# Reading a nanobody interface with a bacterial nucleoid-associated protein

The target, bacterial nucleoid-associated protein G3M56_009960 (possibly one domain of it): MNIAKMMKQAQQMQKQMGEMQEKLAAEQVEASVGGGKVTVTATGGGDVVAIKIDKSVVDPEDTEFLEDLILSGVQAAISKGRERAEGEMKKITGGMGLPGMGF

The starting nanobody: QVQLVESGGGLVQAGGSLRLSCAASGFTLPIIAMRWYRQAPGKEREWVAAIFWEGGETYYADSVKGRFTISRDNAKNTVYLQMNSLKPEDTAVYYCNVLEETEDGGGRSYWGQGTQVTVSA

Predicted structure:
């Protein structure tokens, strides 16, 4: 086994993982709740970047219902982004030829 | 023409259960959600639970999560509120509410007459 080749392969793996982390943190996902009345966009890194609310669920006299609906949408979008990012990282780190390969 | 018929209220001891129902009729536009509200003496009316007609998603106020369950029968345009582990703090008039989508994309609420729920210590 060539030690220099192993080190080069380890460096390439580390670079690939770093590039994937950056890509996943920026990727956007959407989640809809309330039959589509609230849609939230979040990144894989957990940033909420947009909220769209249908006016049919906006009532100034009933803010508690709207707040719960929005919170549900935010949680769903963040969870969806996290699940996508975790799934993609598993493909990189859980490859059948290199299980448990740390750096 | 729009009608909401509530039933199932009554007197129950703490720890007991009640099931409320609300039948809706007379709507010509899509129903977005059916909801339950309650108003205790001397307090503002508060939202309790909702079920969206499309998809059947359910939502609950924190004060009732894990104790109350909203469900529906779409064939009858009827919603139910199963109230378990009732506390004296749940004593209130419970109102059925329907959120109807208007032609301009807004929402319009209709309210029932209310049904009294009394929970004794």
């Amino acid at each position: 086994m060539n030690i220099a080749k192993m080190m080069k392969q380890a460096q390439q793996m580390q670079k690939q993982m770093g590039e994937m982390q950056e890509k996943l943190a920026a990727e956007q996902v959407e989640a809809s709740v309330g039959g589509g009345k609230v849609t939230v966009t979040a990144t894989g890194g957990g940033d909420v970047v947009a909220i769209k609310i249908d006016k049919s669920v906006v009532d100034p006299e009933d803010t508690e219902f709207l707040e719960d609906l929005i919170l549900s949408g935010v949680q769903a979008a963040i969870s969806k982004g996290r699940e996508r990012a975790e799934g993609e990282m598993k493909k990189i780190t859980g490859g059948m030829g290199l299980p448990g390969m740390g750096f | 023409q729009v009608q909401l018929v509530e039933s199932g209220g009554g007197l129950v001891q703490a720890g007991g259960s009640l099931r409320l129902s609300c039948a809706a009729s007379g709507f010509t536009l899509p129903i977005i959600a059916m909801r339950w509200y309650r108003q205790a003496p001397g307090k503002e009316r508060e939202w309790v639970a909702a079920i969206f007609w499309e998809g059947g998603e359910t939502y609950y106020a924190d004060s009732v999560k894990g104790r109350f369950t909203i469900s529906r029968d779409n064939a009858k345009n009827t919603v139910y509120l199963q109230m378990n582990s009732l506390k004296p703090e749940d004593t209130a008039v419970y109102y059925c509410n329907v959120l109807e989508e208007t032609e301009d994309g807004g929402g319009r609420s209709y309210w029932g007459q209310g049904t009294q729920v009394t929970v004794s210590a």

The target site combines a helical face (E64, F65, D68, L69, S72), a strand and loop segment (V33, G34, G35, K37), and a largely polar loop (D54, K55, S56, V57, D59, D62). All structures and binding effects here are computed rather than measured.

Numbering is sequential along each chain, with no antibody scheme. From here on, target residues are marked as such, and all others belong to the binder. Each round mutates the working design, the best so far, and is compared with it.

## CDR3 and the CDR2 face

Q: Round 1 makes D104T/G107F. The backbone of D104 hydrogen-bonds to target K55, and G107 grazes target K55 and S56. Does the pair weaken predicted binding?

A: Yes, it does. T104 keeps the backbone bond and F107 rests against target S56, V58 and D59. However, L99 leaves target V57, and E101 nears the like charge of target D54. The loop may rearrange at a cost, but neither mutation can be blamed alone.

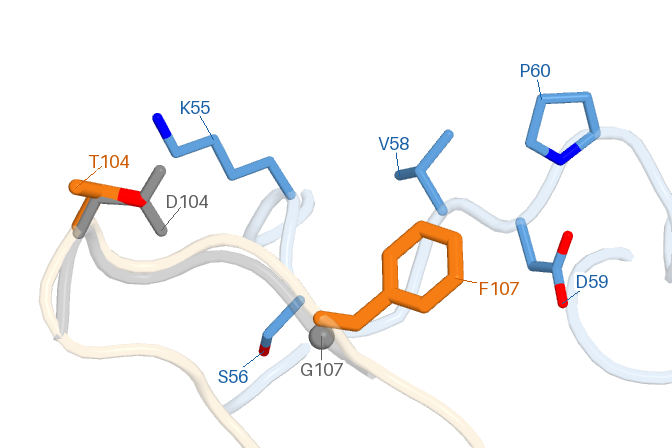
D104T/G107F beside target K55, S56, V58 and D59, with old side chains gray, new ones orange and target residues blue. Only one of the repeated predictions is pictured each time, with dashes for its possible hydrogen bonds; the text goes by what most predictions agree on, which may be fewer bonds.

Q: Round 2 makes F52Y in CDR2, where F52 nestles against target G34, F65 and L69. True or false: the variant and the working design are predicted to bind about equally?

A: False; predicted binding is far worse, and the binder cannot be placed reliably. The added hydroxyl probably suits this nonpolar patch poorly.

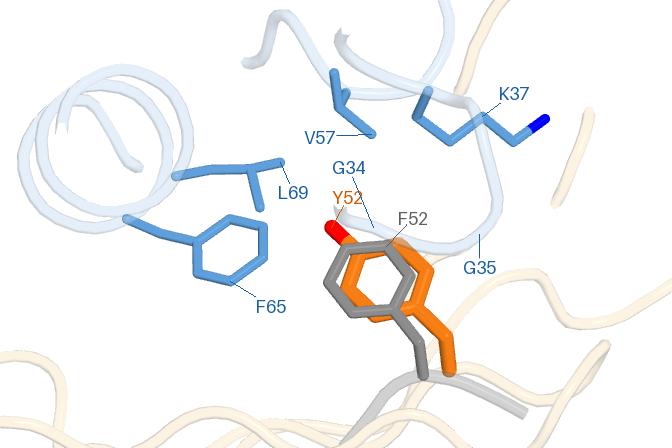
F52Y with target G34, F65 and L69.

Q: Round 3 makes L99K/D104N. L99 leans on target V57, and D104 bonds to target K55 through its backbone. Does the pair give better predicted affinity?

A: No, poorer affinity. K99 forms salt bridges with target D59 and D62 and meets target F65, while N104 keeps the backbone bond. Stripping water from the lysine may cost more than the bridges repay, although its effect is not isolated.

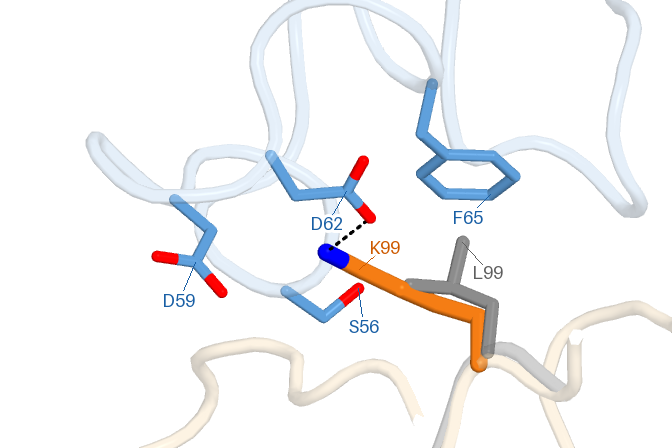
L99K near target D59, D62 and F65, with the old binder laid onto the new pose.

Q: Round 4 makes A50Q, replacing a CDR2 methyl group that sits against target F65. Is the target expected to be held more firmly?

A: No, far less firmly, and no dependable bound arrangement emerges. The space beside target F65 seems best suited to a small side chain.

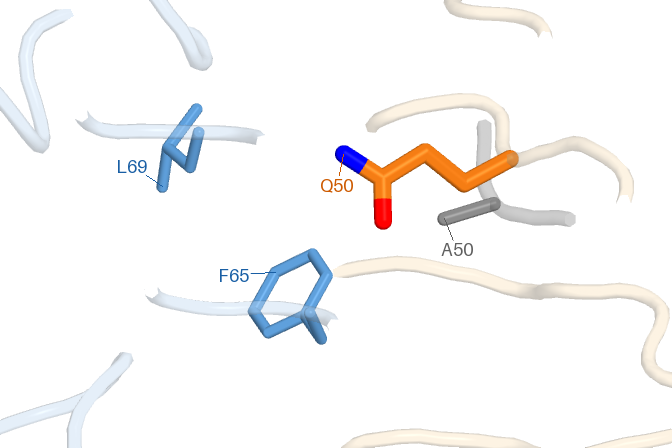
A50Q beside target F65 and L69.

Q: Round 5 makes G105R at a CDR3 position that skims target D54, K55 and S56. Should it count as a predicted gain of binding?

A: No, it is about neutral. Arginine makes the same glancing contacts, suggesting that it points mostly into solvent. G105 stays.

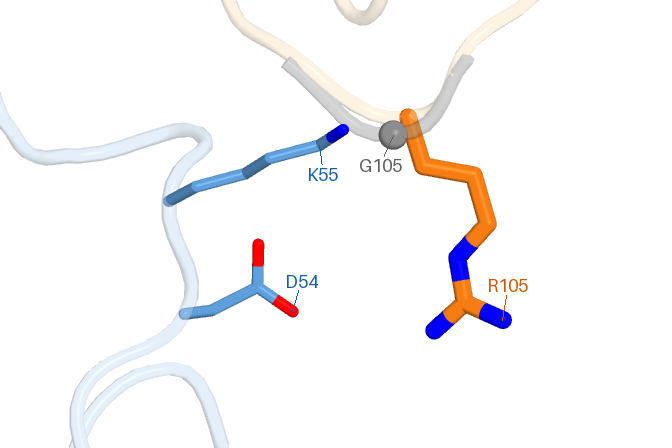
G105R near target D54 and K55.

Q: Round 6 makes A50R/G106Q. A50 contacts target F65, while G106 brushes target K55 and S56. Is predicted affinity left intact?

A: No, it drops. R50 still meets target F65 and adds a salt bridge to target D68, while Q106 remains peripheral. Among other shifts, W47 loses contact with target F65 and L99 moves from target V57 to target F65. Crowding at position 50 may outweigh the bridge, though G106Q could contribute.

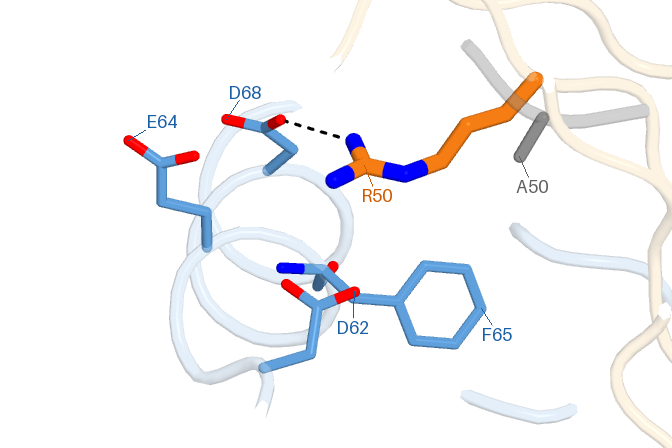
A50R among target D62, E64, F65 and D68.

Q: Round 7 makes G107I, where glycine lightly touches target K55 and S56. Does it weaken modelled binding?

A: Yes, greatly, and the binder's placement becomes uncertain. Together with round 1, this suggests that the loop needs glycine's small size or backbone freedom here.

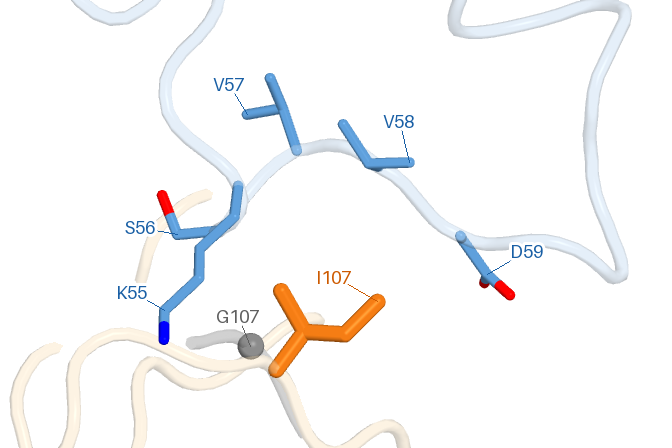
G107I along the target loop from K55 to D59.

Q: Round 8 makes G105D, on the fringe of target D54, K55 and S56. True or false: predicted binding about equals that of the working design?

A: True, and G105 is retained. Aspartate's contacts are just as faint. Tolerance of either charge suggests that this side chain contributes little.

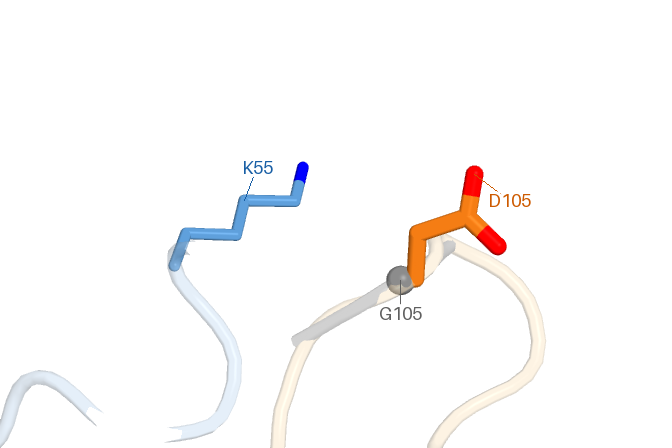
G105D near target K55.

Q: Round 9 makes F52Y/G105T. F52 lies against target G34, F65 and L69, and G105 skirts target D54, K55 and S56. Is computed affinity better?

A: No, it is far poorer, with no trustworthy model of the complex. F52Y is the likely cause, since it does similar harm alone.

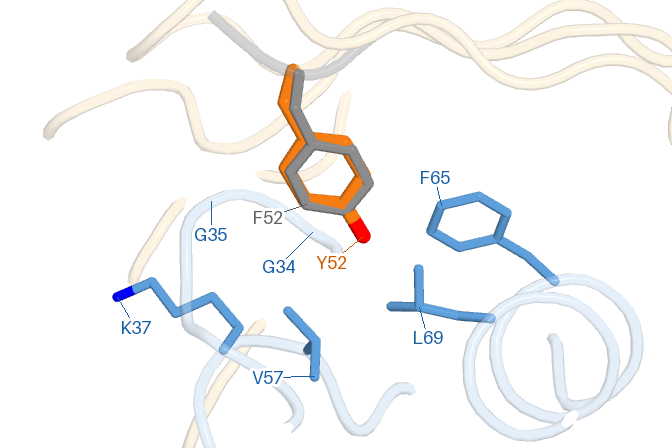
F52Y amid target G34, V57, F65 and L69.

## The helix edge and the CDR3 rim

Q: Round 10 makes Y59I, still on the starting design. Y59 in CDR2 hydrogen-bonds to the backbone of target G34 and contacts target G34, L69 and S72. Is the target predicted to be bound more firmly?

A: Yes, more firmly, and Y59I enters the working design. I59 settles against target F65 and L69, and framework W47 gains a hydrogen bond to target D68. A better hydrophobic fit on the helix plausibly outweighs the lost tyrosine bond.

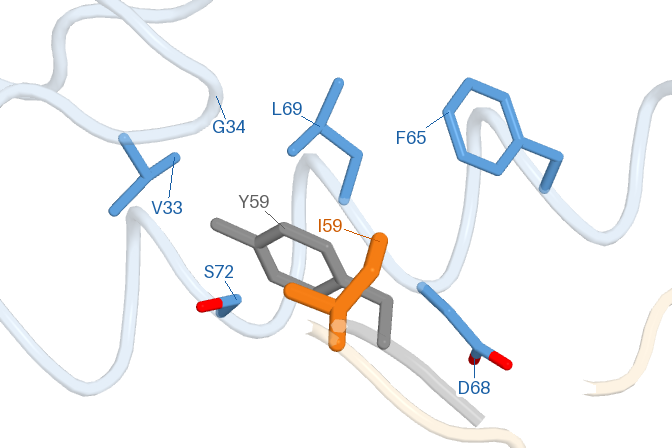
Y59I with target G34, F65, D68, L69 and S72.

Q: Round 11 makes T102D/G106R. T102 has no lasting target contact, and G106 only grazes target K55 and S56. Is this a gain-of-binding variant in the predictions?

A: Yes, and both mutations are carried forward. Their own contacts do not explain it: D102 makes no steady contact, and R106 lies near the like charge of target K55. Elsewhere, G105 gains a backbone hydrogen bond with target S56, E101 meets target S56 while nearing target D54, and E57 loses its bond to target G35. A reshaped CDR3 may be responsible, but neither mutation earns the credit alone.

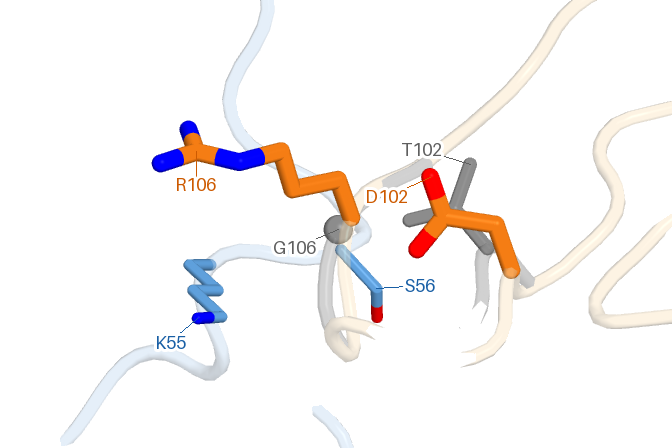
T102D/G106R with target K55 and S56.

Q: Round 12 makes S109N, at a CDR3 serine with no consistent target contact. Does predicted affinity stay unchanged?

A: No, it increases, and S109N joins the working design. N109 hydrogen-bonds to target D59, probably because its amide reaches farther than the serine hydroxyl.

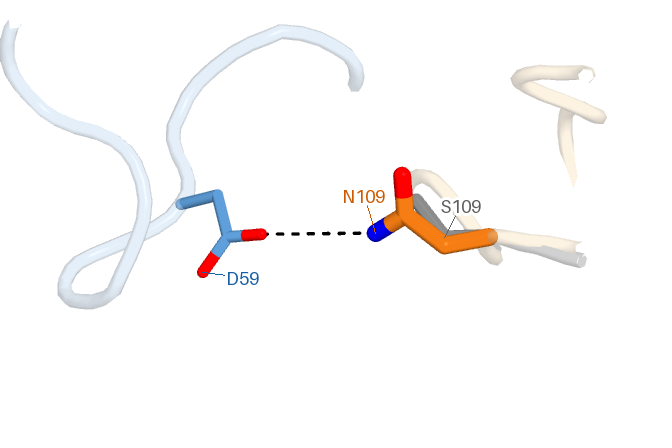
S109N beside target D59.

## Around target D62, F65 and K55

Q: Round 13 makes R35H/D104N. R35 in CDR1 forms a salt bridge with target D62 and lies against target F65, while the D104 backbone bonds to target K55. Does the pair weaken predicted binding?

A: Yes, greatly. H35 still touches target F65 and N104 keeps its bond, but the salt bridge disappears, the binder shifts, and W47 loses its hydrogen bond to target D68. The shorter, mostly neutral histidine is the likelier cause, though it is not tested alone.

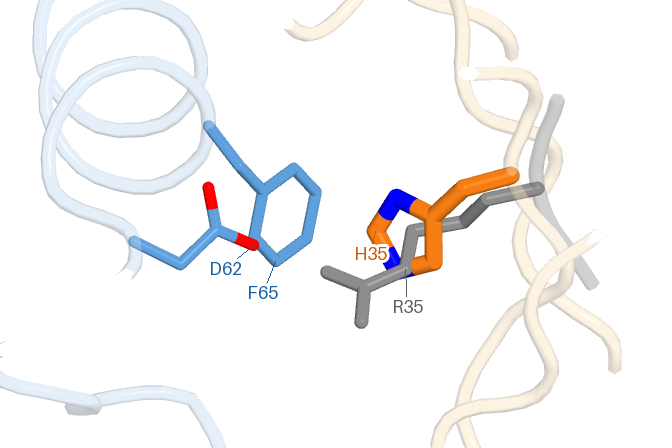
R35H beside target D62 and F65.

Q: Round 14 makes F52N/D104E. F52 covers target G34, F65 and L69, and D104 has its backbone bond to target K55. True or false: modelled binding stays about equal?

A: False; it is far worse, with no reliable docking arrangement. Losing the nonpolar ring is a plausible reason, although D104E may share the blame.

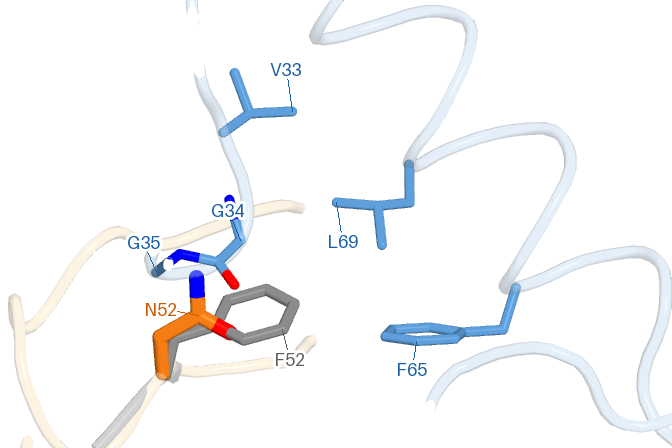
F52N near target G34, F65 and L69, with the variant laid onto the earlier design's pose.

Q: Round 15 makes R106Y, replacing a positive side chain close to target K55. Does it give better predicted affinity?

A: No, about equal affinity, so R106 stays. Y106 rests against target K55 without the charge conflict, which suggests that the repulsion costs little.

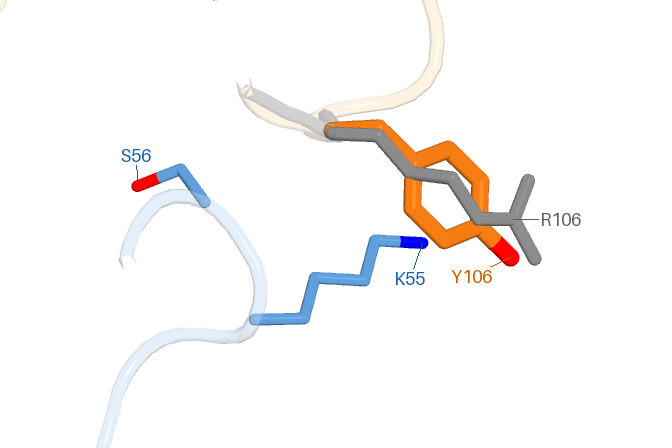
R106Y beside target K55 and S56.

Q: Round 16 makes R35V, at the arginine that pairs with target D62 and contacts target F65. Is a firmer hold expected?

A: No, a far weaker one. V35 forms no salt bridge and scarcely reaches target F65, and I59 loses contact with target L69. This single mutation supports a need for arginine's reach and charge.

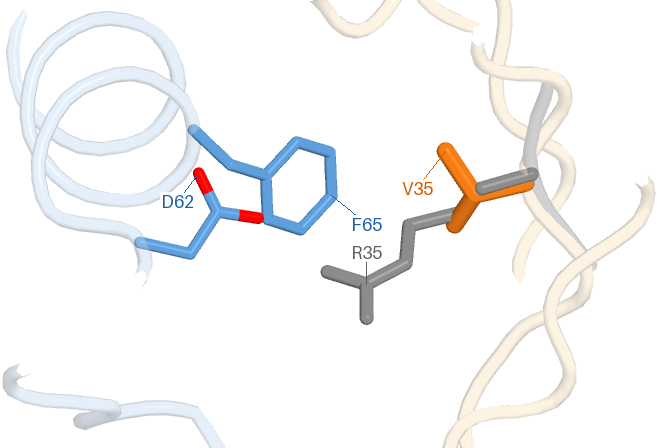
R35V with target D62 and F65.

Q: Round 17 makes F52Y on the updated working design, where F52 still meets target G34, F65 and L69. Should it count as a predicted gain of binding?

A: No, it is a large loss. Y52 keeps those contacts, but W47 loses its hydrogen bond to target D68. The contacts hardly explain so large a drop; burying a polar hydroxyl remains a plausible cost.

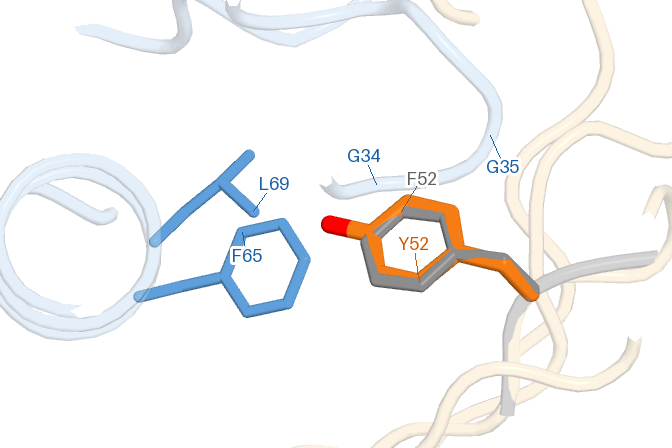
F52Y beside target G34, G35, F65 and L69.

## The whole interface

The best design comes from round 12 and carries Y59I/T102D/G106R/S109N. It is predicted to bind far better than the start, with moderate confidence in the modelled interface.

Its sequence: QVQLVESGGGLVQAGGSLRLSCAASGFTLPIIAMRWYRQAPGKEREWVAAIFWEGGETIYADSVKGRFTISRDNAKNTVYLQMNSLKPEDTAVYYCNVLEEDEDGRGRNYWGQGTQVTVSA

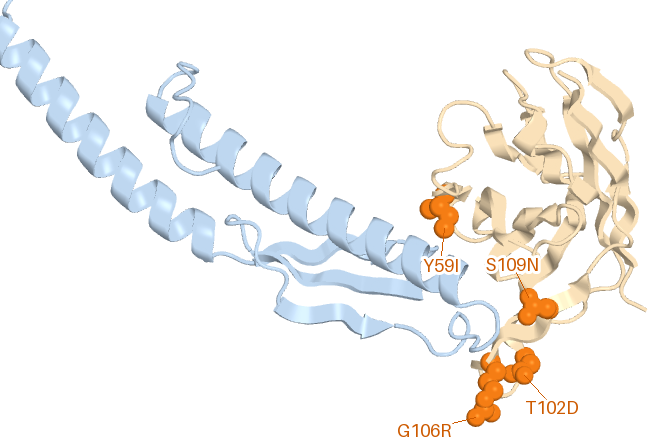
The final complex, with the target pale blue, the binder pale orange and the Y59I/T102D/G106R/S109N side chains as orange spheres.

The predictions favor a close, nonpolar fit around target F65 and L69: a small alanine at 50, phenylalanine at 52 and isoleucine at 59, flanked by W47. They also favor polar partners for the target's acidic residues, with the long, positive R35 and the hydrogen-bonding Y37 at target D62, W47 at target D68, and the N109 amide at target D59.

Along target K55 and S56, CDR3 works largely through its backbone. The predictions favor glycine at 107 and the D102/R106 pair, while tolerating either charge at 105 and tyrosine at 106. They disfavor polarity at 52, bulk at 50 or 107, and shorter, uncharged residues at 35. Avoid trading nonpolar contacts for extra salt bridges: the variants that add them at 50 or 99 are both predicted to bind worse.